Antibody side chains at the surface of an SFV1 structural protein

The target was a structural protein of Alphalipothrixvirus SFV1, or possibly one domain of it. Its site combined a helix bearing tyrosines and lysines, an adjoining loop, and strands with exposed aromatic residues. The binder was an antibody Fv, numbered sequentially along each chain.

Target sequence: MSLSNYTIYLLKKYLDVEVKGNAINIYNFKRLSVEDLNGYVVITAFFEWGLIRKHYEKLIFIISNQNVTLDIHGMTLRFKGSVNIYSYGDYVTFVIYVYE

Starting binder: VH: EVQLQQSGPELVQPGASVKISCKTSGYTITANYIHWVKQSHGKSLEWIGGINIFRLKTSYKQSFKDKATLTVDKSSSTAYMELNSLTSEDSAVYYCATTSTDYWGQGTLVTVSA VL: DILLTQSPAILSVSPGERVSFSCRASQSIYSALHWFQQRINGSPRLLIEYTSYQASGIPSRFSGSGSGTDFTLTINSVESEDIADYYCQQFYSKPITFGSGTKLEIK

Modelled complex:
Amino acid sequence: MSLSNYTIYLLKKYLDVEVKGNAINIYNFKRLSVEDLNGYVVITAFFEWGLIRKHYEKLIFIISNQNVTLDIHGMTLRFKGSVNIYSYGDYVTFVIYVYE
Amino acid sequence: EVQLQQSGPELVQPGASVKISCKTSGYTITANYIHWVKQSHGKSLEWIGGINIFRLKTSYKQSFKDKATLTVDKSSSTAYMELNSLTSEDSAVYYCATTSTDYWGQGTLVTVSA
Amino acid sequence: DILLTQSPAILSVSPGERVSFSCRASQSIYSALHWFQQRINGSPRLLIEYTSYQASGIPSRFSGSGSGTDFTLTINSVESEDIADYYCQQFYSKPITFGSGTKLEIK
């Protein structure tokens, strides 16, 4: 299963998003930070765009086993699933499966 | 304080073209997409199409594919809509709006004189 | 194209009354619906996003509910500044479509 329609709406509201099935491409990607915190993993993706004034956004995944908390612009969403991440320079791909 | 500033009113002859601008400014361009919407005299709103301002990918309502052309100048953060072959049925107020339609321009009145 | 039917065309109420606006979609749009206010000579103003979320700066008296095909905008206690036309908009599928609007009048 894929992310909920509301989660996709929020991603598209704040980021340049292209959805292809369970794969989500997000453009203007800058870097990825990964922290392993004693039984859970925090993954932060940073985005930056603009020519004259820079605009910044981030996505935060907090993962413990199959429990995923996704923070989009301060709004948190929770699901059970898996997240695989692939970076391609100026964009990042999240392959997300929702189990329930 | 996101602002969408549109170009001023246009009075044009039938058969002419008009190009409306929509310049974005303020703290946040929360979206990478600009919508264009038509509102005819005292009537409801009609979506014309939209454009991704970074990748320049367009989408049009079928009835507007041959009427409207959407472009963007990224260096000035300005979106444009060109309307061609104007008729009296094109007389309306035209709006630009951000991705989630949370911010709208002030509107541009286009009047096509008979 | 997804048709949005708003009813009634005109609502006339007294200040302080509760009023509800109806929007019905011709097919399920899940919760992909926005509500807009348009005052005379004004641009549309987003009131409620994604069925039930108040937009930034919108007074708490405005609320939204529904899902699927039936949606409601409610003003819990109408104020004179609420005189306007109200539109629903679906963004579930392209082309994006709007309802025909409901005019709110204050007695």

All structures and effects described here were predicted by computation, not measured. Initially, the light chain met target Tyr6, Tyr9 and Lys13 on the helix, while the heavy chain reached target Tyr9, Asp16, Tyr27 and Trp49. Each variant was built on and compared with the current lead, the best design up to that point.

Heavy-chain p.Tyr27Thr/p.Thr99Lys was predicted to be about neutral for binding. Thr27 packed against target His55, which the tyrosine had only grazed, and the long Lys99 hydrogen-bonded to the backbone of target Lys12 and Leu15. However, heavy-chain Asn32 and Ser100 lost their packing on target Asp16 and Tyr9, respectively. Gains and losses may have cancelled, and the starting design remained the current lead.

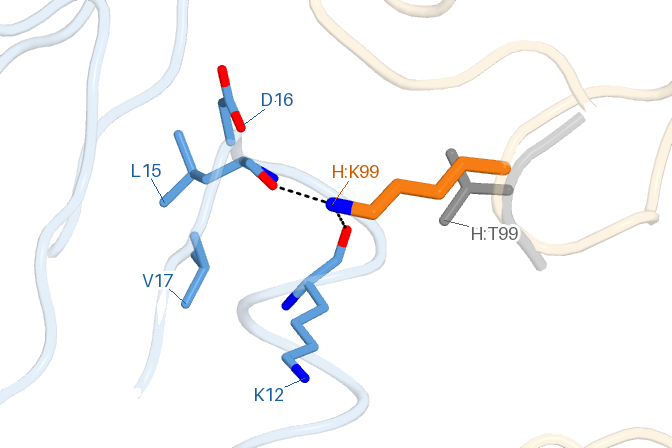
Heavy-chain p.Thr99Lys near target Lys12, Leu15 and Asp16, with the old side chain gray, the new one orange and target residues blue. The close-ups each come from a single predicted structure, whose polar contacts are dashed; only those that persist from model to model count as bonds in the text.

Engineered into the current lead, heavy-chain p.Tyr27Leu with light-chain p.Glu49Arg greatly loosened predicted binding. The variant had no reliable pose from which to read contacts. Glu49, a framework residue, had hydrogen-bonded to target Tyr9 and formed a salt bridge with target Lys13. Placing a positive charge opposite that lysine was the likelier cause, although the changes were not separated.

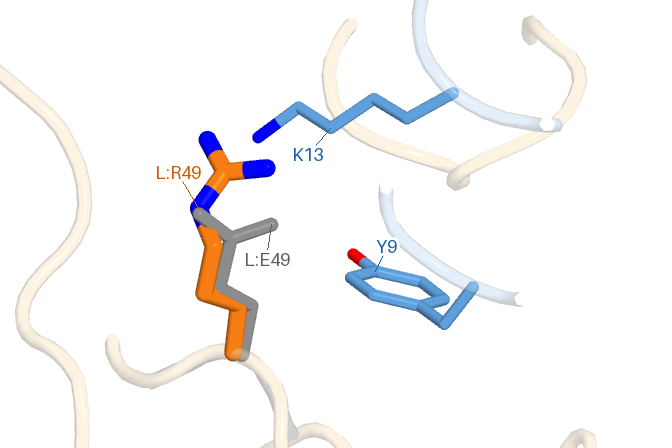
Light-chain p.Glu49Arg near target Tyr9 and Lys13, with the variant laid onto the earlier design's pose.

Under heavy-chain p.Asn32Tyr, the modelled interface became stronger. In CDR-H1, Asn32 had packed only against target Asp16. Tyrosine packed against both Leu15 and Asp16 and hydrogen-bonded to the target backbone at Lys12 and Leu15. A long ring with a polar tip apparently suited this junction of helix and loop, even though heavy-chain Ser100 lost its packing on target Tyr9. This variant became the current lead.

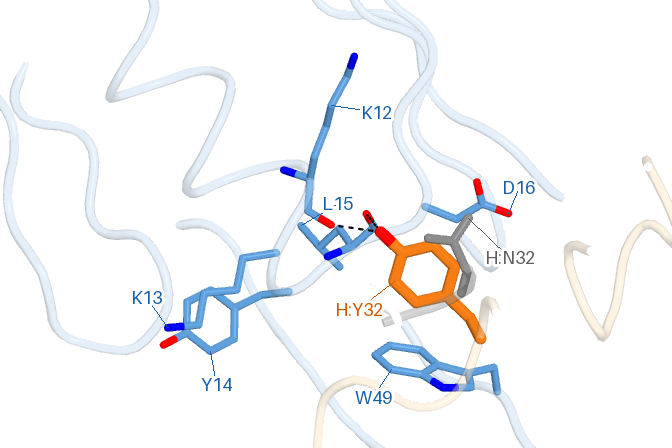
Heavy-chain p.Asn32Tyr beside target Lys12, Leu15 and Asp16.

Introduced into the binder, heavy-chain p.Tyr27Trp left predicted affinity about the same. Tyrosine had brushed target Arg53 and His55, and tryptophan brushed only Arg53. The larger ring found nothing substantial to pack against and was not kept.

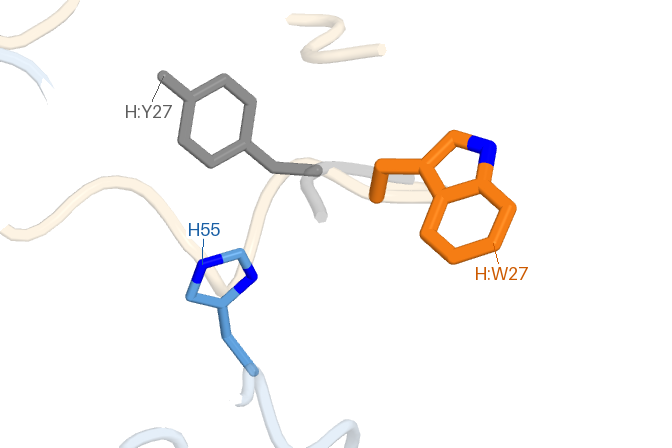
Heavy-chain p.Tyr27Trp near target His55.

Heavy-chain p.Tyr27Lys/p.Asn52Leu was computed to be unfavorable for binding. Lys27 stayed at the margin, near target Arg53. In CDR-H2, Asn52 had hydrogen-bonded to target Asp16, something the nonpolar leucine could not do. Heavy-chain Lys74 also lost its packing on target Leu51. The missing hydrogen bond was a plausible cause, but the new lysine may have contributed.

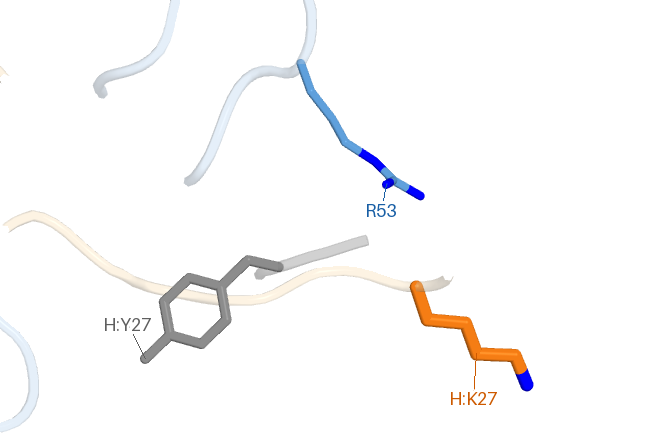
Heavy-chain p.Tyr27Lys near target Arg53, with the old binder laid onto the new pose.

Heavy-chain p.Gly26Asp with light-chain p.Glu49Tyr loosened predicted binding. Position 26 only skimmed target Arg53 in either form. Tyr49 packed against target Tyr9 but gave up the glutamate's hydrogen bond and salt bridge. Heavy-chain Asp102 now paired with target Lys13, and heavy-chain Phe54 reached target Leu51, yet these gains seemingly did not compensate. Both variants lacking light-chain Glu49 thus pointed to the value of an acid there.

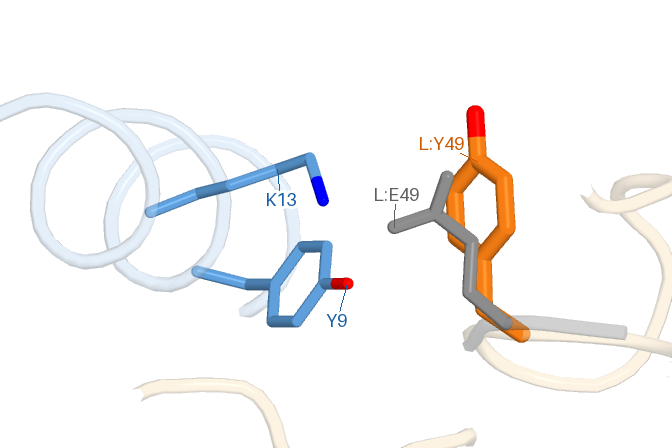
Light-chain p.Glu49Tyr beside target Tyr9 and Lys13.

Under heavy-chain p.Tyr32Arg, the modelled interface became weaker. Arginine shifted the backbone hydrogen bonds from target Lys12 and Leu15 to Lys13 and Tyr14, still packed against Leu15 and Asp16, and added Tyr14 and Trp49. These contacts did not explain the decline. Perhaps a flexible, charged side chain was costlier to bury than a rigid ring. Tyr32 stayed.

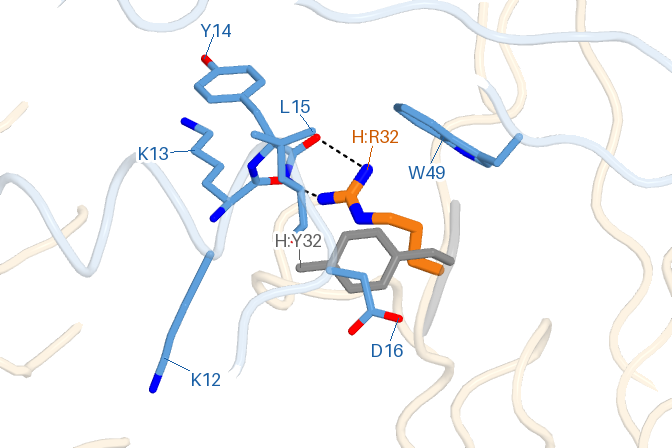
Heavy-chain p.Tyr32Arg among target Lys13, Tyr14, Leu15, Asp16 and Trp49.

Heavy-chain p.Thr30Pro with light-chain p.Tyr30Asp gave an improved predicted affinity. Thr30 had grazed target Tyr14, and proline lightly touched both Tyr14 and Trp49. In CDR-L1, the short Asp30 hydrogen-bonded to target Asn5, which the tyrosine had scarcely met. The new bond may have helped, as may a stiffening of CDR-H1 by proline. Both changes entered the current lead, with the credit undivided.

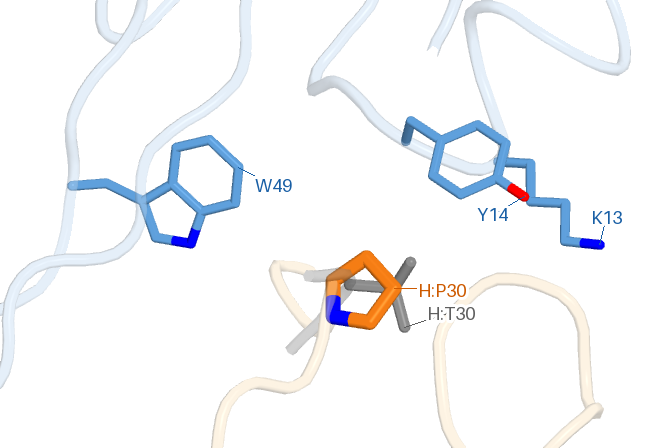
Heavy-chain p.Thr30Pro near target Lys13, Tyr14 and Trp49.

Heavy-chain p.Phe54Asn/p.Ser100Ala was roughly neutral for predicted binding. Phe54 had packed against target Trp49 and Gly50, and asparagine retained only Trp49. In CDR-H3, alanine packed against target Lys13, whereas serine had made glancing contact with it and Tyr9. A small loss may have balanced a small gain, and neither change was kept.

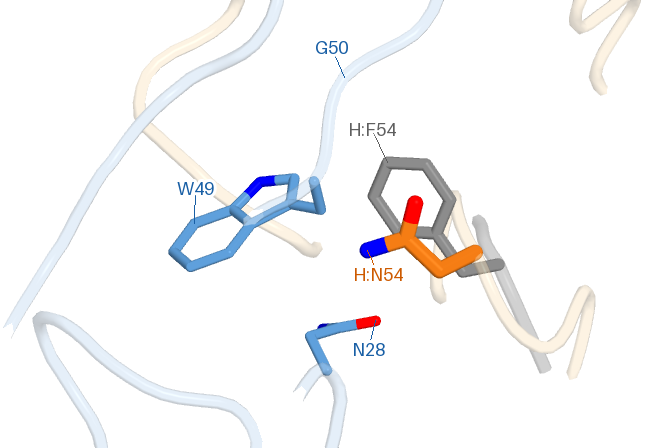
Heavy-chain p.Phe54Asn near target Asn28, Trp49 and Gly50.

Engineered into the current lead, heavy-chain p.Asn52Trp with light-chain p.Tyr50Arg sharply loosened predicted binding. The bulky Trp52 hardly met target Asp16, and the hydrogen bond disappeared. In CDR-L2, Tyr50 had packed against target Tyr6 and Tyr9 and hydrogen-bonded to the Tyr6 backbone. Arginine packed against both and against Asn5, but lacked that bond. Each chain had lost a polar anchor, so either change could have been responsible.

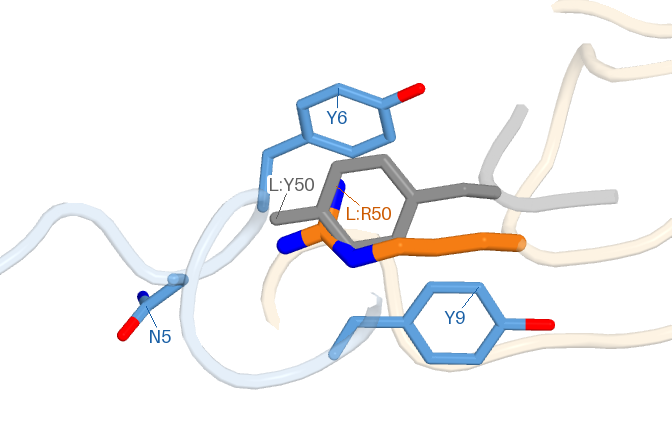
Light-chain p.Tyr50Arg beside target Asn5, Tyr6 and Tyr9.

Under heavy-chain p.Phe54Asn/p.Thr99Tyr, the modelled interface became neither clearly stronger nor weaker. Asn54 traded packing on target Trp49 and Gly50 for a hydrogen bond to Asp16. Tyr99 lay against target Tyr9, Lys12 and Lys13, where threonine had only brushed Lys12. Heavy-chain Pro30 and Tyr32 gained packing on target Trp49, and heavy-chain Arg55 on target Asp16, but Tyr32 lost both backbone hydrogen bonds. Added packing apparently just offset the losses, and the current lead stood.

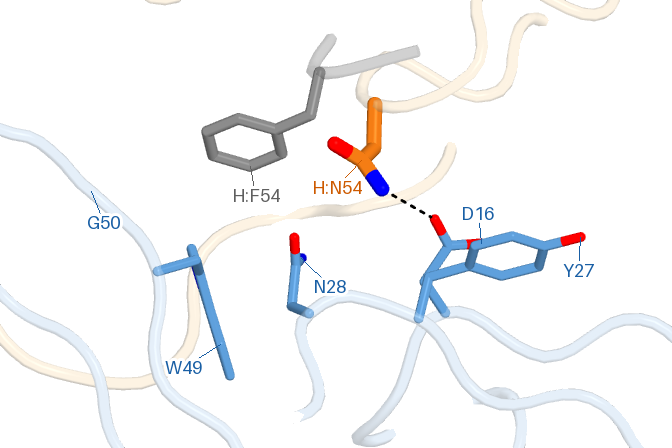
Heavy-chain p.Phe54Asn near target Asp16, Trp49 and Gly50.

Heavy-chain p.Arg55Gly with light-chain p.Tyr53Phe severely compromised predicted affinity. From CDR-H2, Arg55 had formed salt bridges with target Asp16 and Glu18 and packed against target Tyr27. Glycine held no stable contact. Light-chain Phe53 preserved the packing on target Tyr6, and heavy-chain Ser100 gained packing on target Lys13. The contacts therefore implicated the missing arginine, whose charge had complemented an acidic patch.

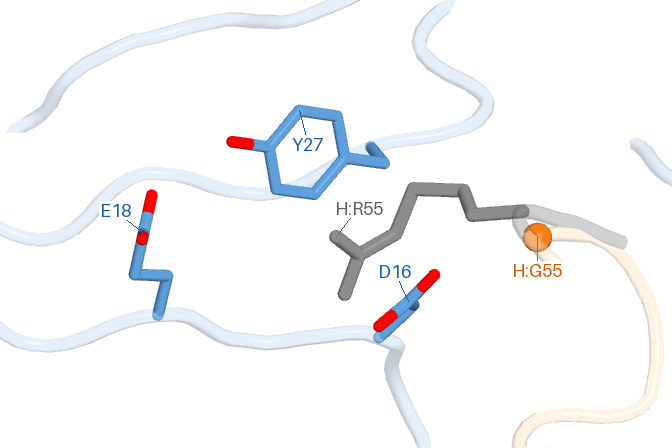
Heavy-chain p.Arg55Gly opposite target Asp16, Glu18 and Tyr27.

Heavy-chain p.Ser100Asn with light-chain p.Tyr50Arg was predicted to be strongly unfavorable for binding. Asn100 packed against target Lys13, and heavy-chain Pro30 gained packing on target Trp49 and His55. Arg50 still lay against target Tyr6 and Tyr9, again without the backbone hydrogen bond. Two large declines with different partner changes suggested that arginine was a poor match here, possibly also because the helix was already positively charged.

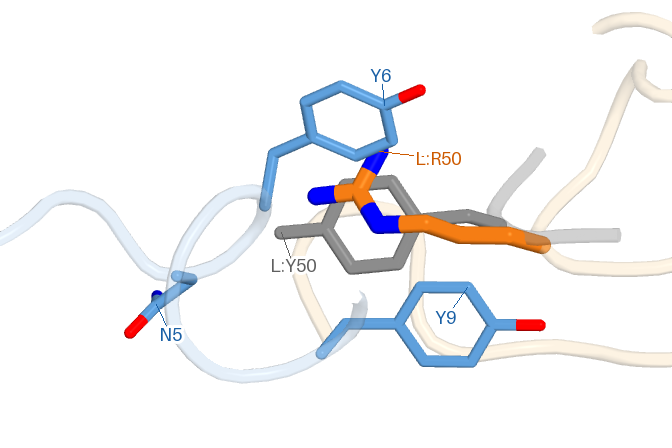
Light-chain p.Tyr50Arg against target Asn5, Tyr6 and Tyr9.

Engineered into the current lead, heavy-chain p.Tyr27Phe/p.Ala31Ile tightened predicted binding. Phe27 packed against target Trp49, whereas tyrosine had only skirted Arg53 and His55. Ile31 lightly touched Trp49, where alanine had made no lasting contact. Heavy-chain Pro30 gained packing on target Trp49 and Glu57, and heavy-chain Ile53 on target Leu51. Together, the more hydrophobic side chains seemed to settle CDR-H1 around the tryptophan, and both were carried forward.

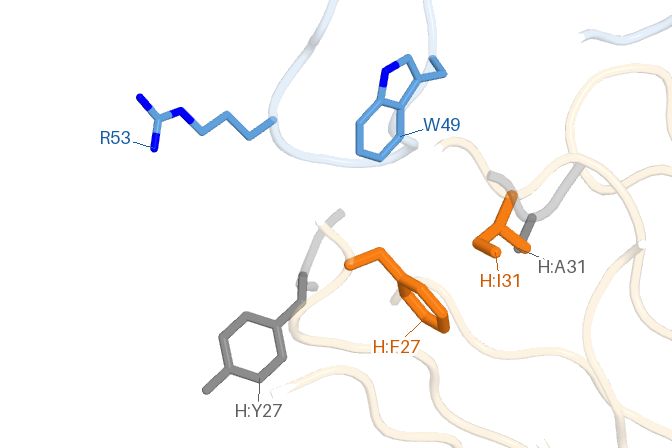
Heavy-chain p.Tyr27Phe/p.Ala31Ile near target Trp49 and Arg53.

Under heavy-chain p.Pro30Tyr, the modelled interface became weaker. Tyrosine kept the packing on target Tyr14 and Trp49 and exchanged Glu57 for His55. Heavy-chain Phe27, Ile53 and Ser77, however, lost their packing on target Trp49, Leu51 and Ile52, respectively. The compact, rigid proline had probably helped its neighbors sit close to the target, and it was retained.

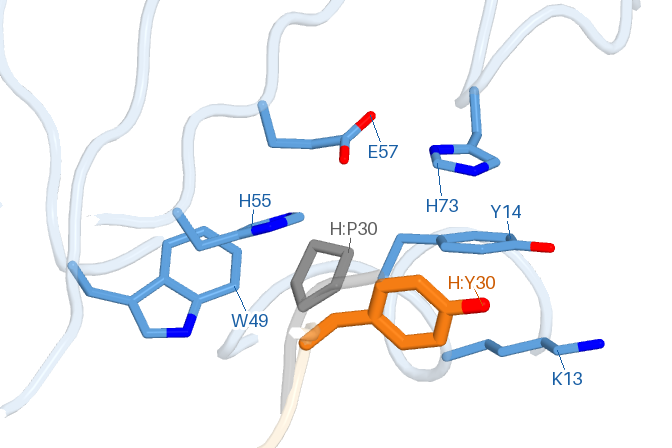
Heavy-chain p.Pro30Tyr among target Tyr14, Trp49, His55 and Glu57.

Heavy-chain p.Ile29Phe with light-chain p.Tyr50Phe compromised predicted affinity. Phe29 packed against target Tyr14, whereas isoleucine had brushed Trp49 and His73. Phe50 packed against target Asn5, Tyr6 and Tyr9 but had no hydroxyl for the backbone hydrogen bond. Heavy-chain Phe27 and Ser77 lost their packing on target Trp49 and Ile52, and heavy-chain Lys57 its salt bridge with target Glu18. Crowding in CDR-H1, the missing hydroxyl, or both could have accounted for the decline.

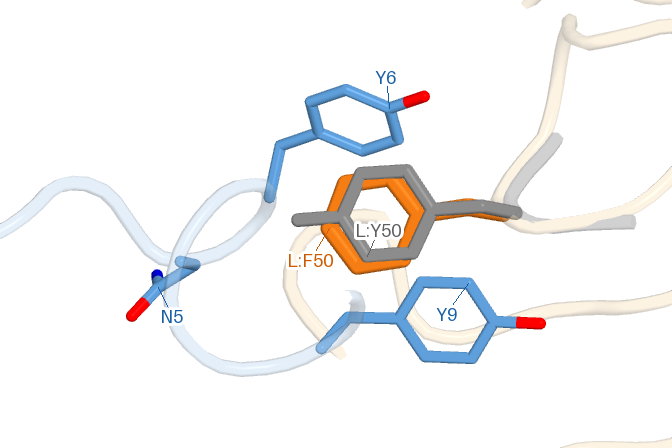
Light-chain p.Tyr50Phe beside target Asn5, Tyr6 and Tyr9.

Heavy-chain p.Tyr32Gly was computed to be highly unfavorable for binding. In the current lead, Tyr32 packed against target Tyr14, Leu15, Asp16 and Trp49, though without its earlier backbone hydrogen bonds. Glycine made no stable contact, and the pose shifted. Heavy-chain Phe27 lost target Trp49, and heavy-chain Pro30 lost target Tyr14 and Glu57. The ring appeared to support the placement of the whole loop.

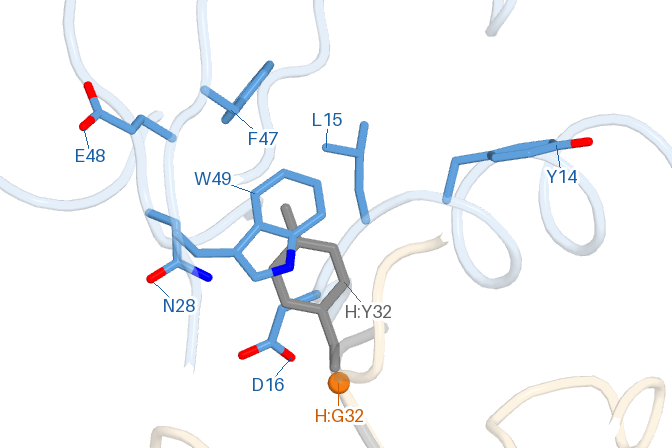
Heavy-chain p.Tyr32Gly near target Tyr14, Leu15, Asp16 and Trp49.

The best design overall carried heavy-chain p.Tyr27Phe/p.Thr30Pro/p.Ala31Ile/p.Asn32Tyr and light-chain p.Tyr30Asp. It was predicted to bind far better than the starting design, with a confidently modelled interface.

Final binder: VH: EVQLQQSGPELVQPGASVKISCKTSGFTIPIYYIHWVKQSHGKSLEWIGGINIFRLKTSYKQSFKDKATLTVDKSSSTAYMELNSLTSEDSAVYYCATTSTDYWGQGTLVTVSA VL: DILLTQSPAILSVSPGERVSFSCRASQSIDSALHWFQQRINGSPRLLIEYTSYQASGIPSRFSGSGSGTDFTLTINSVESEDIADYYCQQFYSKPITFGSGTKLEIK

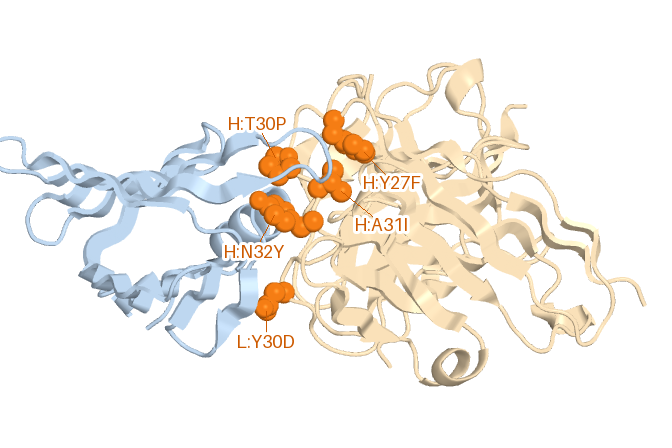
The final complex, with the target pale blue, the binder pale orange and side chains that differ from the start as orange spheres.

The predictions favored different chemistry on three parts of this target. Around target Tyr14, Leu15 and Trp49, they favored close, largely nonpolar packing from heavy-chain Tyr32 and Pro30, each supported by single changes, and from Phe27 with Ile31, supported as a pair. At target Asp16 and Glu18, they favored a small hydrogen-bond donor and a positive charge, supplied by heavy-chain Asn52 and Arg55. Along the helix, they favored an acid at light-chain 49 for target Tyr9 and Lys13, a ring with a hydroxyl at light-chain 50 for target Tyr6 and Tyr9, and possibly a hydrogen-bond acceptor at light-chain 30 for target Asn5. The preferences at the acidic patch and the helix were inferred from paired changes and were less certain.

Variants with changes at heavy-chain 54, 99 and 100 could match the current lead but never surpassed it. The predictions argued against arginine or glycine at heavy-chain 32, tyrosine at heavy-chain 30, positive charge at light-chain 49 or 50, and giving up the polar contacts of heavy-chain Asn52 or Arg55. They favored added packing that left the neighboring anchors in place.